A binder for this putative HTH-type transcriptional regulator has to satisfy several kinds of chemistry within a small area. The site combines greasy side chains, charged and amide groups, and a strand whose backbone offers hydrogen bonds. Water must be displaced from the first without stranding the others. All structures and outcomes described here come from a model's predictions, and none has been measured.

Target: MDELDKKIISELNKDSRLSFRELSKNLNIAVGTISHRIKKMEEDGIIKGYIPVIEPSKAGYDFIAVINVTIKRGKLQDVASLLDKFNNIVSIYNVTGNYDAVIIARFKNRGQLNNFVKELQTFENVDKTNTSLVLNTIKEDIRVKFD

Starting binder, 81 residues: SRFEQLSEKSQDRLFLEILRLPSENGIKVSFNGDLFEEAKESFQAVLSSISEAEYEALIDKAEVPPEDREEALEALRELAQ

Structure prediction before any mutation:
């Protein structure tokens, strides 16, 4: 990934709805070059996709939780596969330290959160869970930024 | 409890606003089971240490409907006991 690719991503970070023509104008680069570089970054998996960034509370997700998990035996992948049925999980990280995984998930209400944790605790390979509620989101930015 | 008799939306919003109270009294609870049951002791400690004016502020932040305001106040007083 070269300096031109970084400039294209920086423009898309400002507004991903920019057309190839608008990117071409903003960067003073031929539209064919813009198109080729973007398609190449998509093919290579550098650009994984395009999504709207939504405020969770305005979509009814008032509870955000950080859930720490220890695994008794077996692989975290087995637990992660069981979690595929849930569409409200933001991320699952295999981590160092006192826990084996950290789950970040969003819920509409306390009942959903309580039920999720209860169900997670029924999984054979799950030993312990520890849940922290997010009180306020101070910063959440999924963008990769370049100098 | 009076808290559990509030609408689910009011319960959830008040629950979060109580947790958001300034950390010098510190609600430092982690959850392993039911959120409300595990928070009760911490809520009692914090709510017993603040004024009625602060209860009113919690209710305002939680956007409790005006018709439910008095029941919400009673719920907070009960939790403080």
């Amino acid at each position: 990934m070269d300096e031109l690719d970084k400039k294209i991503i920086s423009e898309l970070n400002k507004d991903s709805r920019l057309s190839f023509r608008e990117l071409s104008k903003n960067l003073n680069i031929a539209v064919g070059t813009i198109s080729h570089r973007i398609k190449k970054m998509e093919e290579d998996g550098i650009i994984k996709g395009y999504i709207p960034v939504i405020e969770p509370s305005k979509a009814g997700y008032d509870f955000i939780a950080v859930i720490n998990v220890t695994i008794k035996r077996g692989k975290l992948q087995d637990v992660a596969s069981l979690l595929d049925k849930f569409n409200n999980i933001v991320s699952i990280y295999n981590v160092t330290g006192n826990y084996d995984a950290v789950i970040i998930a969003r819920f509409k209400n306390r009942g959903q959160l309580n039920n999720f944790v209860k169900e997670l605790q029924t999984f054979e390979n799950v030993d312990k869970t520890n849940t922290s509620l997010v009180l306020n989101t101070i910063k959440e930015d999924i963008r990769v930024k370049f100098d | 409890s009076r808290f559990e008799q509030l609408s689910e939306k009011s319960q959830d919003r008040l629950f979060l606003e109580i947790l958001r109270l300034p950390s010098e009294n510190g609600i430092k609870v982690s959850f392993n089971g039911d959120l409300f049951e595990e928070a009760k002791e911490s809520f009692q400690a914090v709510l017993s240490s603040i004024s009625e004016a602060e209860y009113e502020a919690l209710i305002d932040k939680a956007e409790v409907p005006p018709e439910d305001r008095e029941e919400a106040l009673e719920a907070l007083r009960e939790l403080a006991q």

The binder meets the site with its first helix, the loop that follows and the beginning of its second helix. Mutations are always in the binder, and each trial is judged against the incumbent, the best design so far.

Trial 1 combines S10N, at a first-helix position with no lasting target contact, and S30T, at a loop serine that grazes the target's N130 and T131. Predicted binding stays put. T30 forms a hydrogen bond to N130, while N10 remains unengaged. A new hydrogen bond may earn little when it merely replaces one to water. The starting design remains the incumbent.

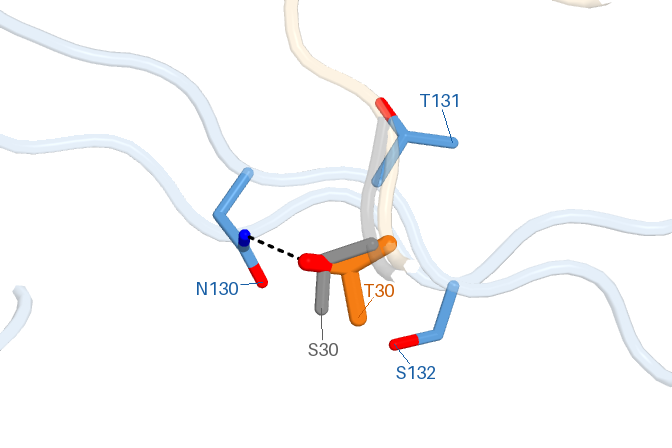
S30T beside target N130, T131 and S132, with the old side chain in gray, the new in orange and target residues in blue. Throughout, dashed lines are the polar contacts of just the one model drawn; the description keeps to bonds found in a majority of the models.

Trial 2 makes F15I and L19M in the first helix, where F15 rests on the target's R110 and L19 on its L135. The variant is predicted to bind about as well. I15 still meets R110, and M19 reaches both L133 and L135. With other packing gained and lost nearby, this looks like an even exchange of hydrophobic surface, and it is not kept.

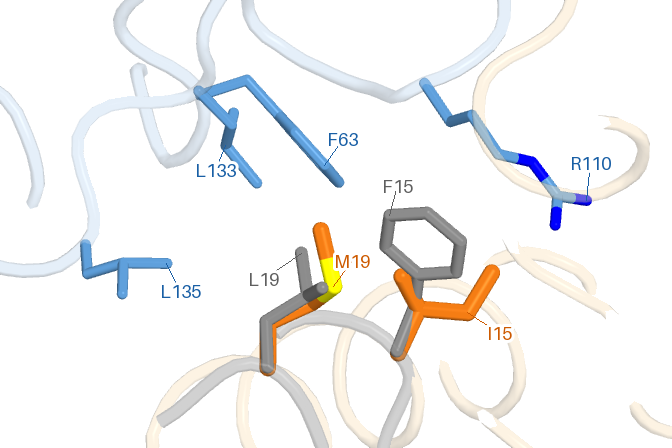
L19M and F15I with target F63, R110, L133 and L135.

Trial 3 pairs F3W with L16V. F3, near the binder's N terminus, skims target R110, while L16 lies against target D62 and F63. If both are introduced, binding is expected to weaken. W3 is just as peripheral, and V16 retains only F63. Valine's shorter reach and poorer fit to a helix could be responsible, though the tryptophan is not cleared.

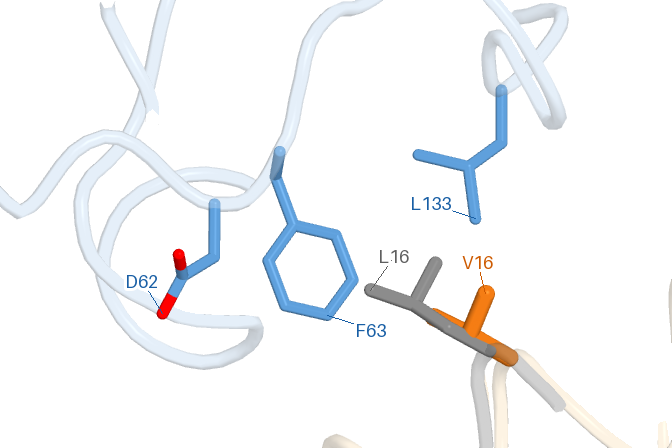
L16V with target D62, F63 and L133.

Trial 4 changes the same residues, the marginal F3 and the packed L16, by F3Y and L16I. This leaves the modelled hold on the target as it was, and the incumbent stands. Y3 packs and hydrogen-bonds with R110, and I16 trades D62 for L133 while keeping F63. Contact with D62 thus seems dispensable, and side-chain size may matter more.

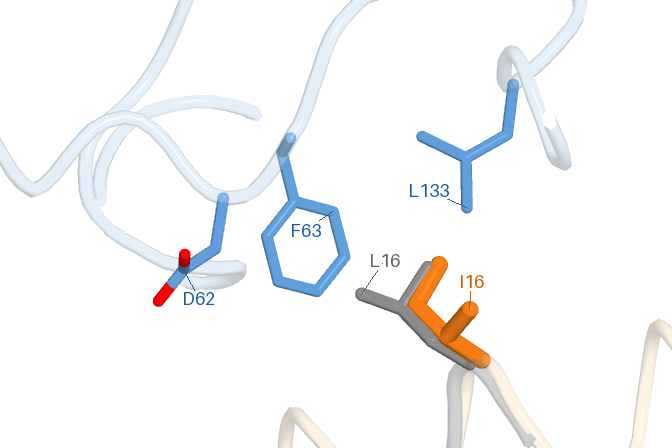
L16I with target D62, F63 and L133.

Trial 5 joins F3V, again at the fringe of target R110, to L35N. L35, in the second helix, nestles among the target's R110, L113 and L133, and its backbone bonds to N114. The predicted interaction is weakened. Neither new residue keeps a stable contact, the binder shifts, and its loop loses hydrogen bonds to T131, Q121 and N114. A polar amide probably suits this oily patch badly.

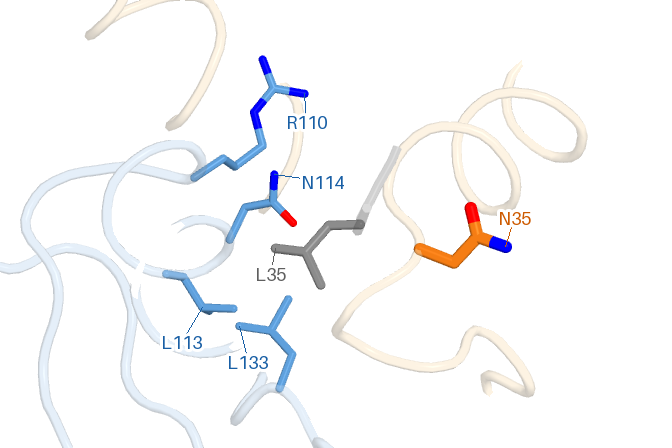
L35N among target R110, L113, N114 and L133.

Trial 6 shortens the same leucine with L35A and adds Q11K, replacing a first-helix glutamine that hydrogen-bonds to target R110. The variant should bind less tightly than the incumbent. A35 preserves the backbone bond to N114 but none of the packing, and K11 sets a positive charge beside the arginine. Lost burial and repulsion are both plausible costs.

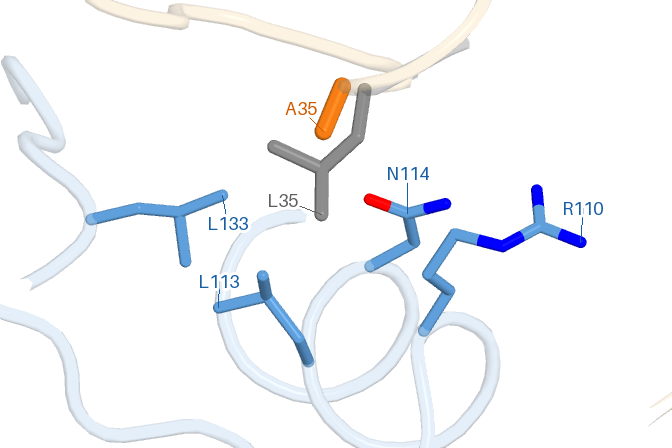
L35A among target R110, L113, N114 and L133.

Trial 7 alters the loop with F31L and N32Y. F31 pairs its backbone with that of target T131 and leans on L133, while the backbone of N32 bonds to target Q121. Computed binding goes down. L31 and Y32 only brush T131 and T129, respectively, and the binder's D34 lets go of N114. Side chains evidently can affect backbone bonds, perhaps by setting the loop's position.

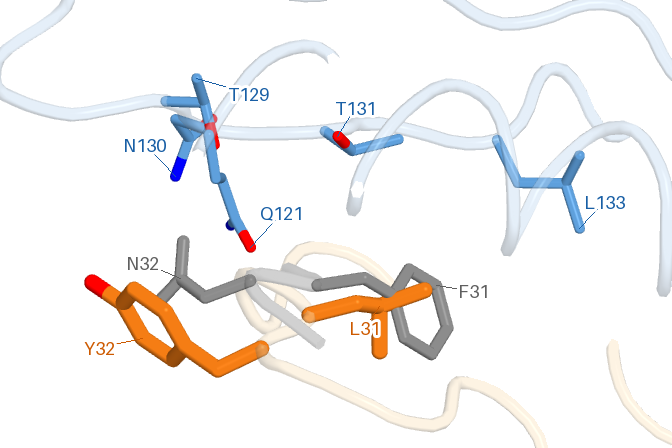
F31L and N32Y with target Q121, T129, N130, T131 and L133.

Trial 8 makes D12E and R20H in the first helix. D12 forms a salt bridge with target R110 and fits against F63 and N109. R20 lies on target L135 and hydrogen-bonds to its backbone. The variant is predicted to bind far worse. The model cannot place the binder reliably, so no new contacts can be read.

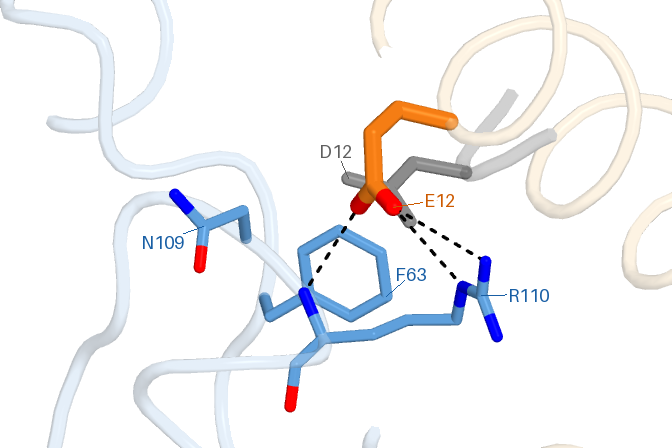
D12E with target F63, N109 and R110.

Trial 9 again lengthens the salt-bridging aspartate with D12E, now with R20V at the L135 contact. With these introduced, binding is expected to weaken greatly. The placement is again uncertain. Valine has no side-chain hydrogen-bond donor, but the shared D12E could equally explain both results.

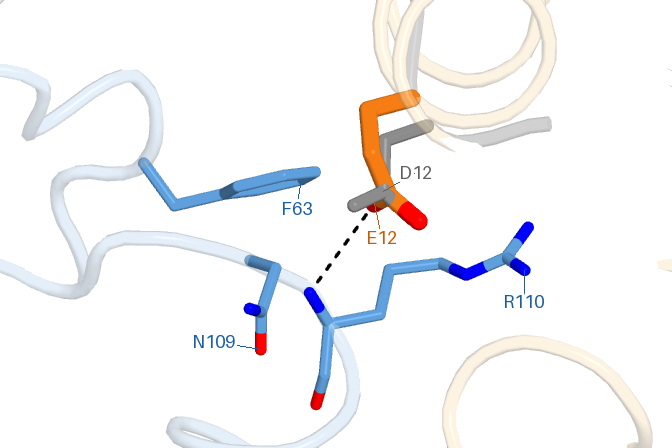
D12E, from the pairing with R20V, beside target F63, N109 and R110.

Trial 10 applies F3I and Q11E, at the residues that respectively skim and hydrogen-bond to target R110. They leave the predicted hold looser. No dependable binding geometry emerges, and the cause is unclear. An acid near an arginine looks attractive, but charge matching alone does not assure a gain.

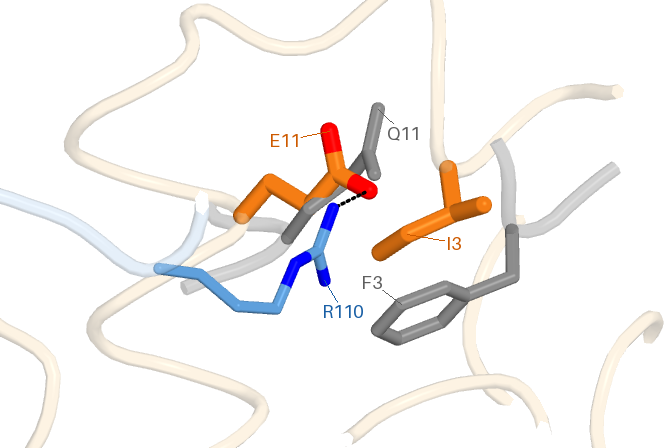
Q11E and F3I with target R110.

Trial 11 combines R20N and F31L, changing the residues that grip target L135 and the T131–L133 strand. The modelled interaction is greatly weakened, with no trustworthy arrangement of the chains. D12 is intact here, so large losses do not require changing it. Shortening two neighbouring supports may be enough.

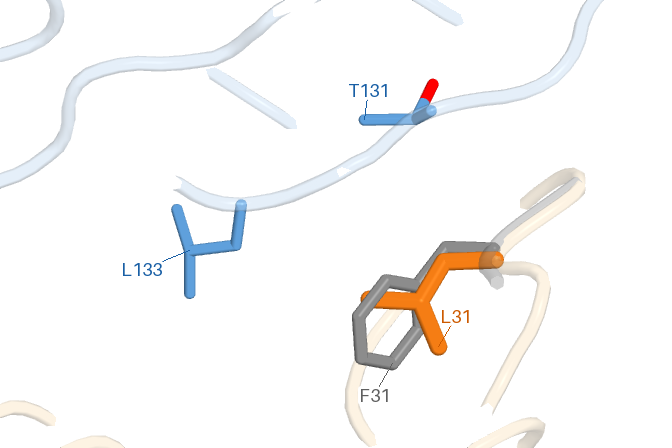
F31L with target T131 and L133.

Trial 12 makes L16Y, at the contact with target D62 and F63, and F31Y, at the contact with T131 and L133. The variant should bind less tightly. Its position on the target is unresolved. Added bulk or hydroxyl groups might be awkward on these largely nonpolar surfaces, but that is conjecture.

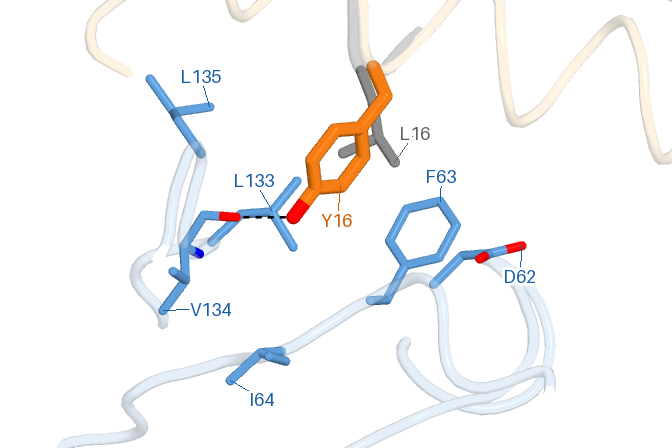
L16Y with target D62, F63, I64, L133, V134 and L135.

Trial 13 couples R20K, at the L135 contact, with G33V, at a loop glycine just within reach of target N114. Predicted binding falls, and the model settles on no convincing complex. Lysine keeps the charge but lacks arginine's flat, hydrogen-bonding head, while valine restricts the backbone shapes open to glycine. Either could matter.

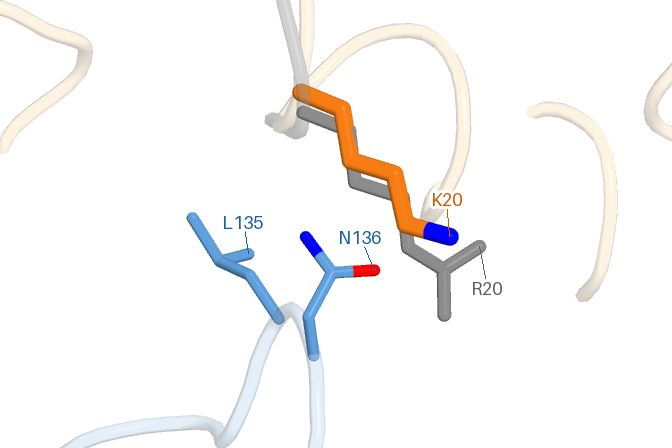
R20K with target L135 and N136.

Trial 14 brings L16K to the contact with target D62 and F63, and F31M to the strand contact. The variant is predicted to bind worse. K16 bonds to the backbone of D62 and still touches F63. M31 packs against L113 and T131 but loses the backbone pairing, and the binder's D34 releases N114. The new contacts apparently do not repay the disturbed loop.

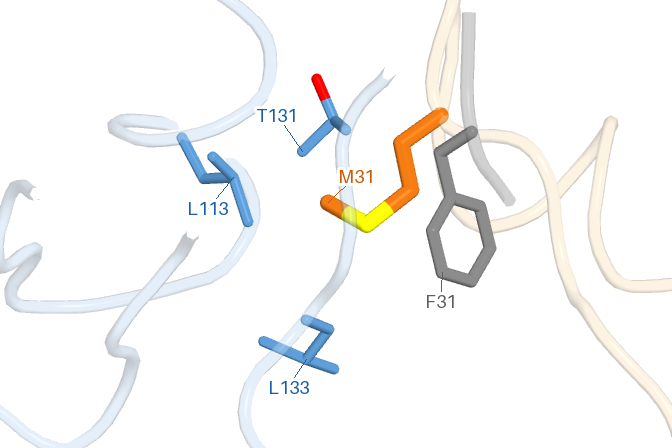
F31M with target L113, T131 and L133.

Trial 15 makes N32E and I50T. N32 bonds through its backbone to target Q121, and I50, in another loop, has no persistent target contact. If both are introduced, binding is expected to improve greatly, and this variant becomes the incumbent. E32 keeps the same bond and T50 stays off the target. Elsewhere, binder L19 gains L133 and R20 bonds to N136. These modest changes hardly explain so large a gain, and neither mutation can be credited alone.

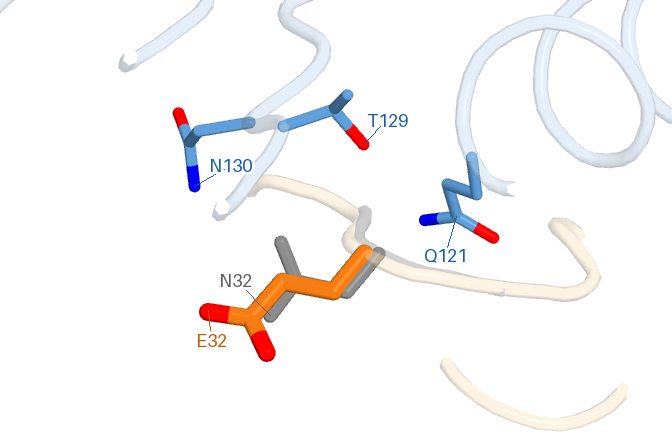
N32E with target Q121, T129 and N130.

Trial 16 adds P22V, at a first-helix proline with no regular target contact, and D34E, at a loop aspartate hydrogen-bonded to target N114. Together they leave the computed hold tighter, and both are carried forward. E34 keeps the bond and also packs against N114, although L19 loses its packing and R20 its bond to N136. The longer acid may fit better, or removing proline may steady the helix.

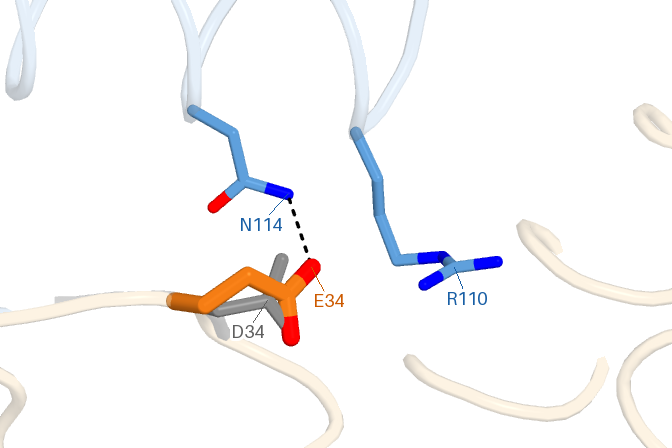
D34E with target R110 and N114.

Trial 17 makes R20E and F31M, where the incumbent holds target L135, T131 and L133. The predicted interaction is greatly weakened. E20 bonds to N136 but abandons L135, whereas M31 keeps the backbone pairing and L133, losing only its packing on T131. Suspicion falls on position 20, since a carboxylate cannot donate a hydrogen bond as arginine does, but methionine may contribute.

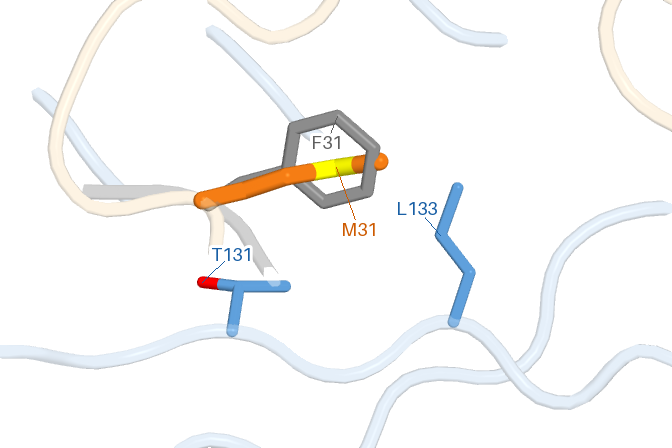
F31M, from the pairing with R20E, beside target T131 and L133.

Trial 18 tests S23D, at a first-helix serine that grazes target L135, with S30T, whose serine by now hydrogen-bonds to target N130. The variant should bind as well as the incumbent, which stays. D23 packs against L135 and T30 adds packing on N130, while binder D12 loses a bond to the backbone of R110. Extra contact at these positions seems to buy little.

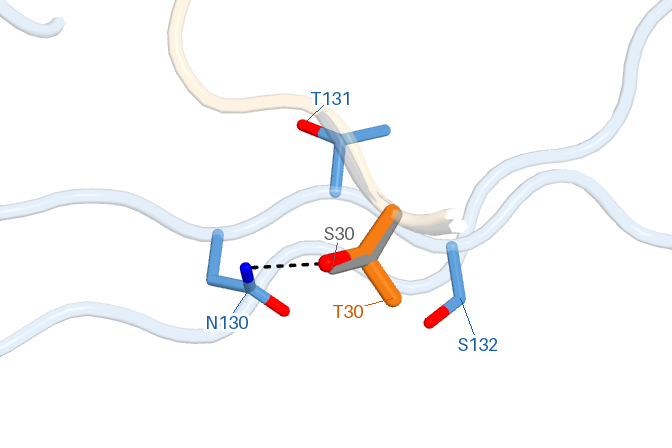
S30T with target N130, T131 and S132.

Trial 19 pairs D12E, at the salt bridge to target R110, with F31A, at the ring lying on T131 and L133. Predicted binding drops sharply. E12 reproduces the aspartate's contacts, but A31 loses L133 and the backbone pairing, and binder S30 and E32 lose their bonds to N130 and Q121. This suggests that the ring braces the loop, though D12E is never tested alone.

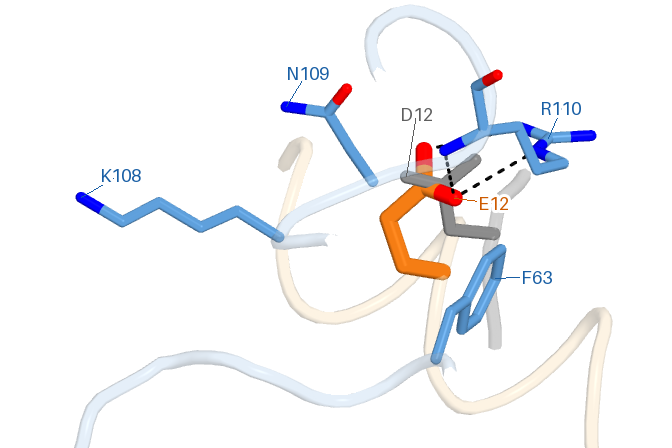
D12E with target F63, K108, N109 and R110.

The best design is that of trial 16, carrying P22V, N32E, D34E and I50T. It is predicted to bind far better than the start, with a confidently modelled interface.

Final binder: SRFEQLSEKSQDRLFLEILRLVSENGIKVSFEGELFEEAKESFQAVLSSTSEAEYEALIDKAEVPPEDREEALEALRELAQ

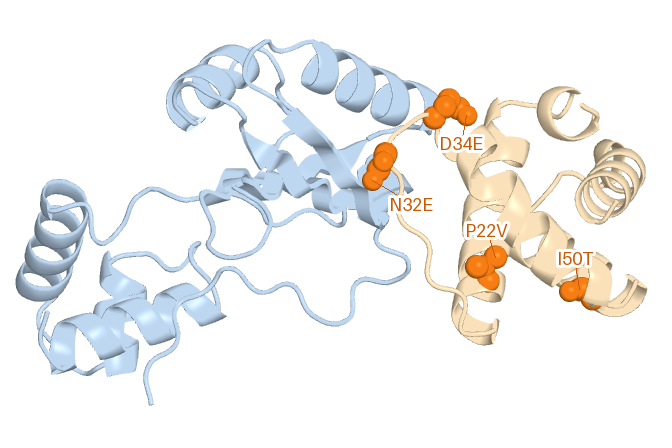
The final complex, with the target in pale blue, the binder in pale orange and side chains that differ from the start as orange spheres.

The predictions favor a binder that surrounds target R110 with an aspartate at 12, a neutral glutamine at 11 and a hydrophobic residue at 15. They favor a leucine-sized nonpolar residue at 16 against target F63, arginine at 20 for the backbone of L135, phenylalanine at 31 along T131 and L133, and leucine at 35 against R110 and L113. In the loop, serine or threonine at 30 serves N130, and the best design has glutamates at 32 and 34, with their gains inseparable from those of I50T and P22V.

Because mutations come in pairs, these preferences are inferences. The patterns to avoid are a small or polar residue at 35, a charge at 11, and the replacements tried for D12, R20 and F31, even conservative ones. Keeping the loop's backbone bonds to the target appears to matter more than adding contacts at the margins.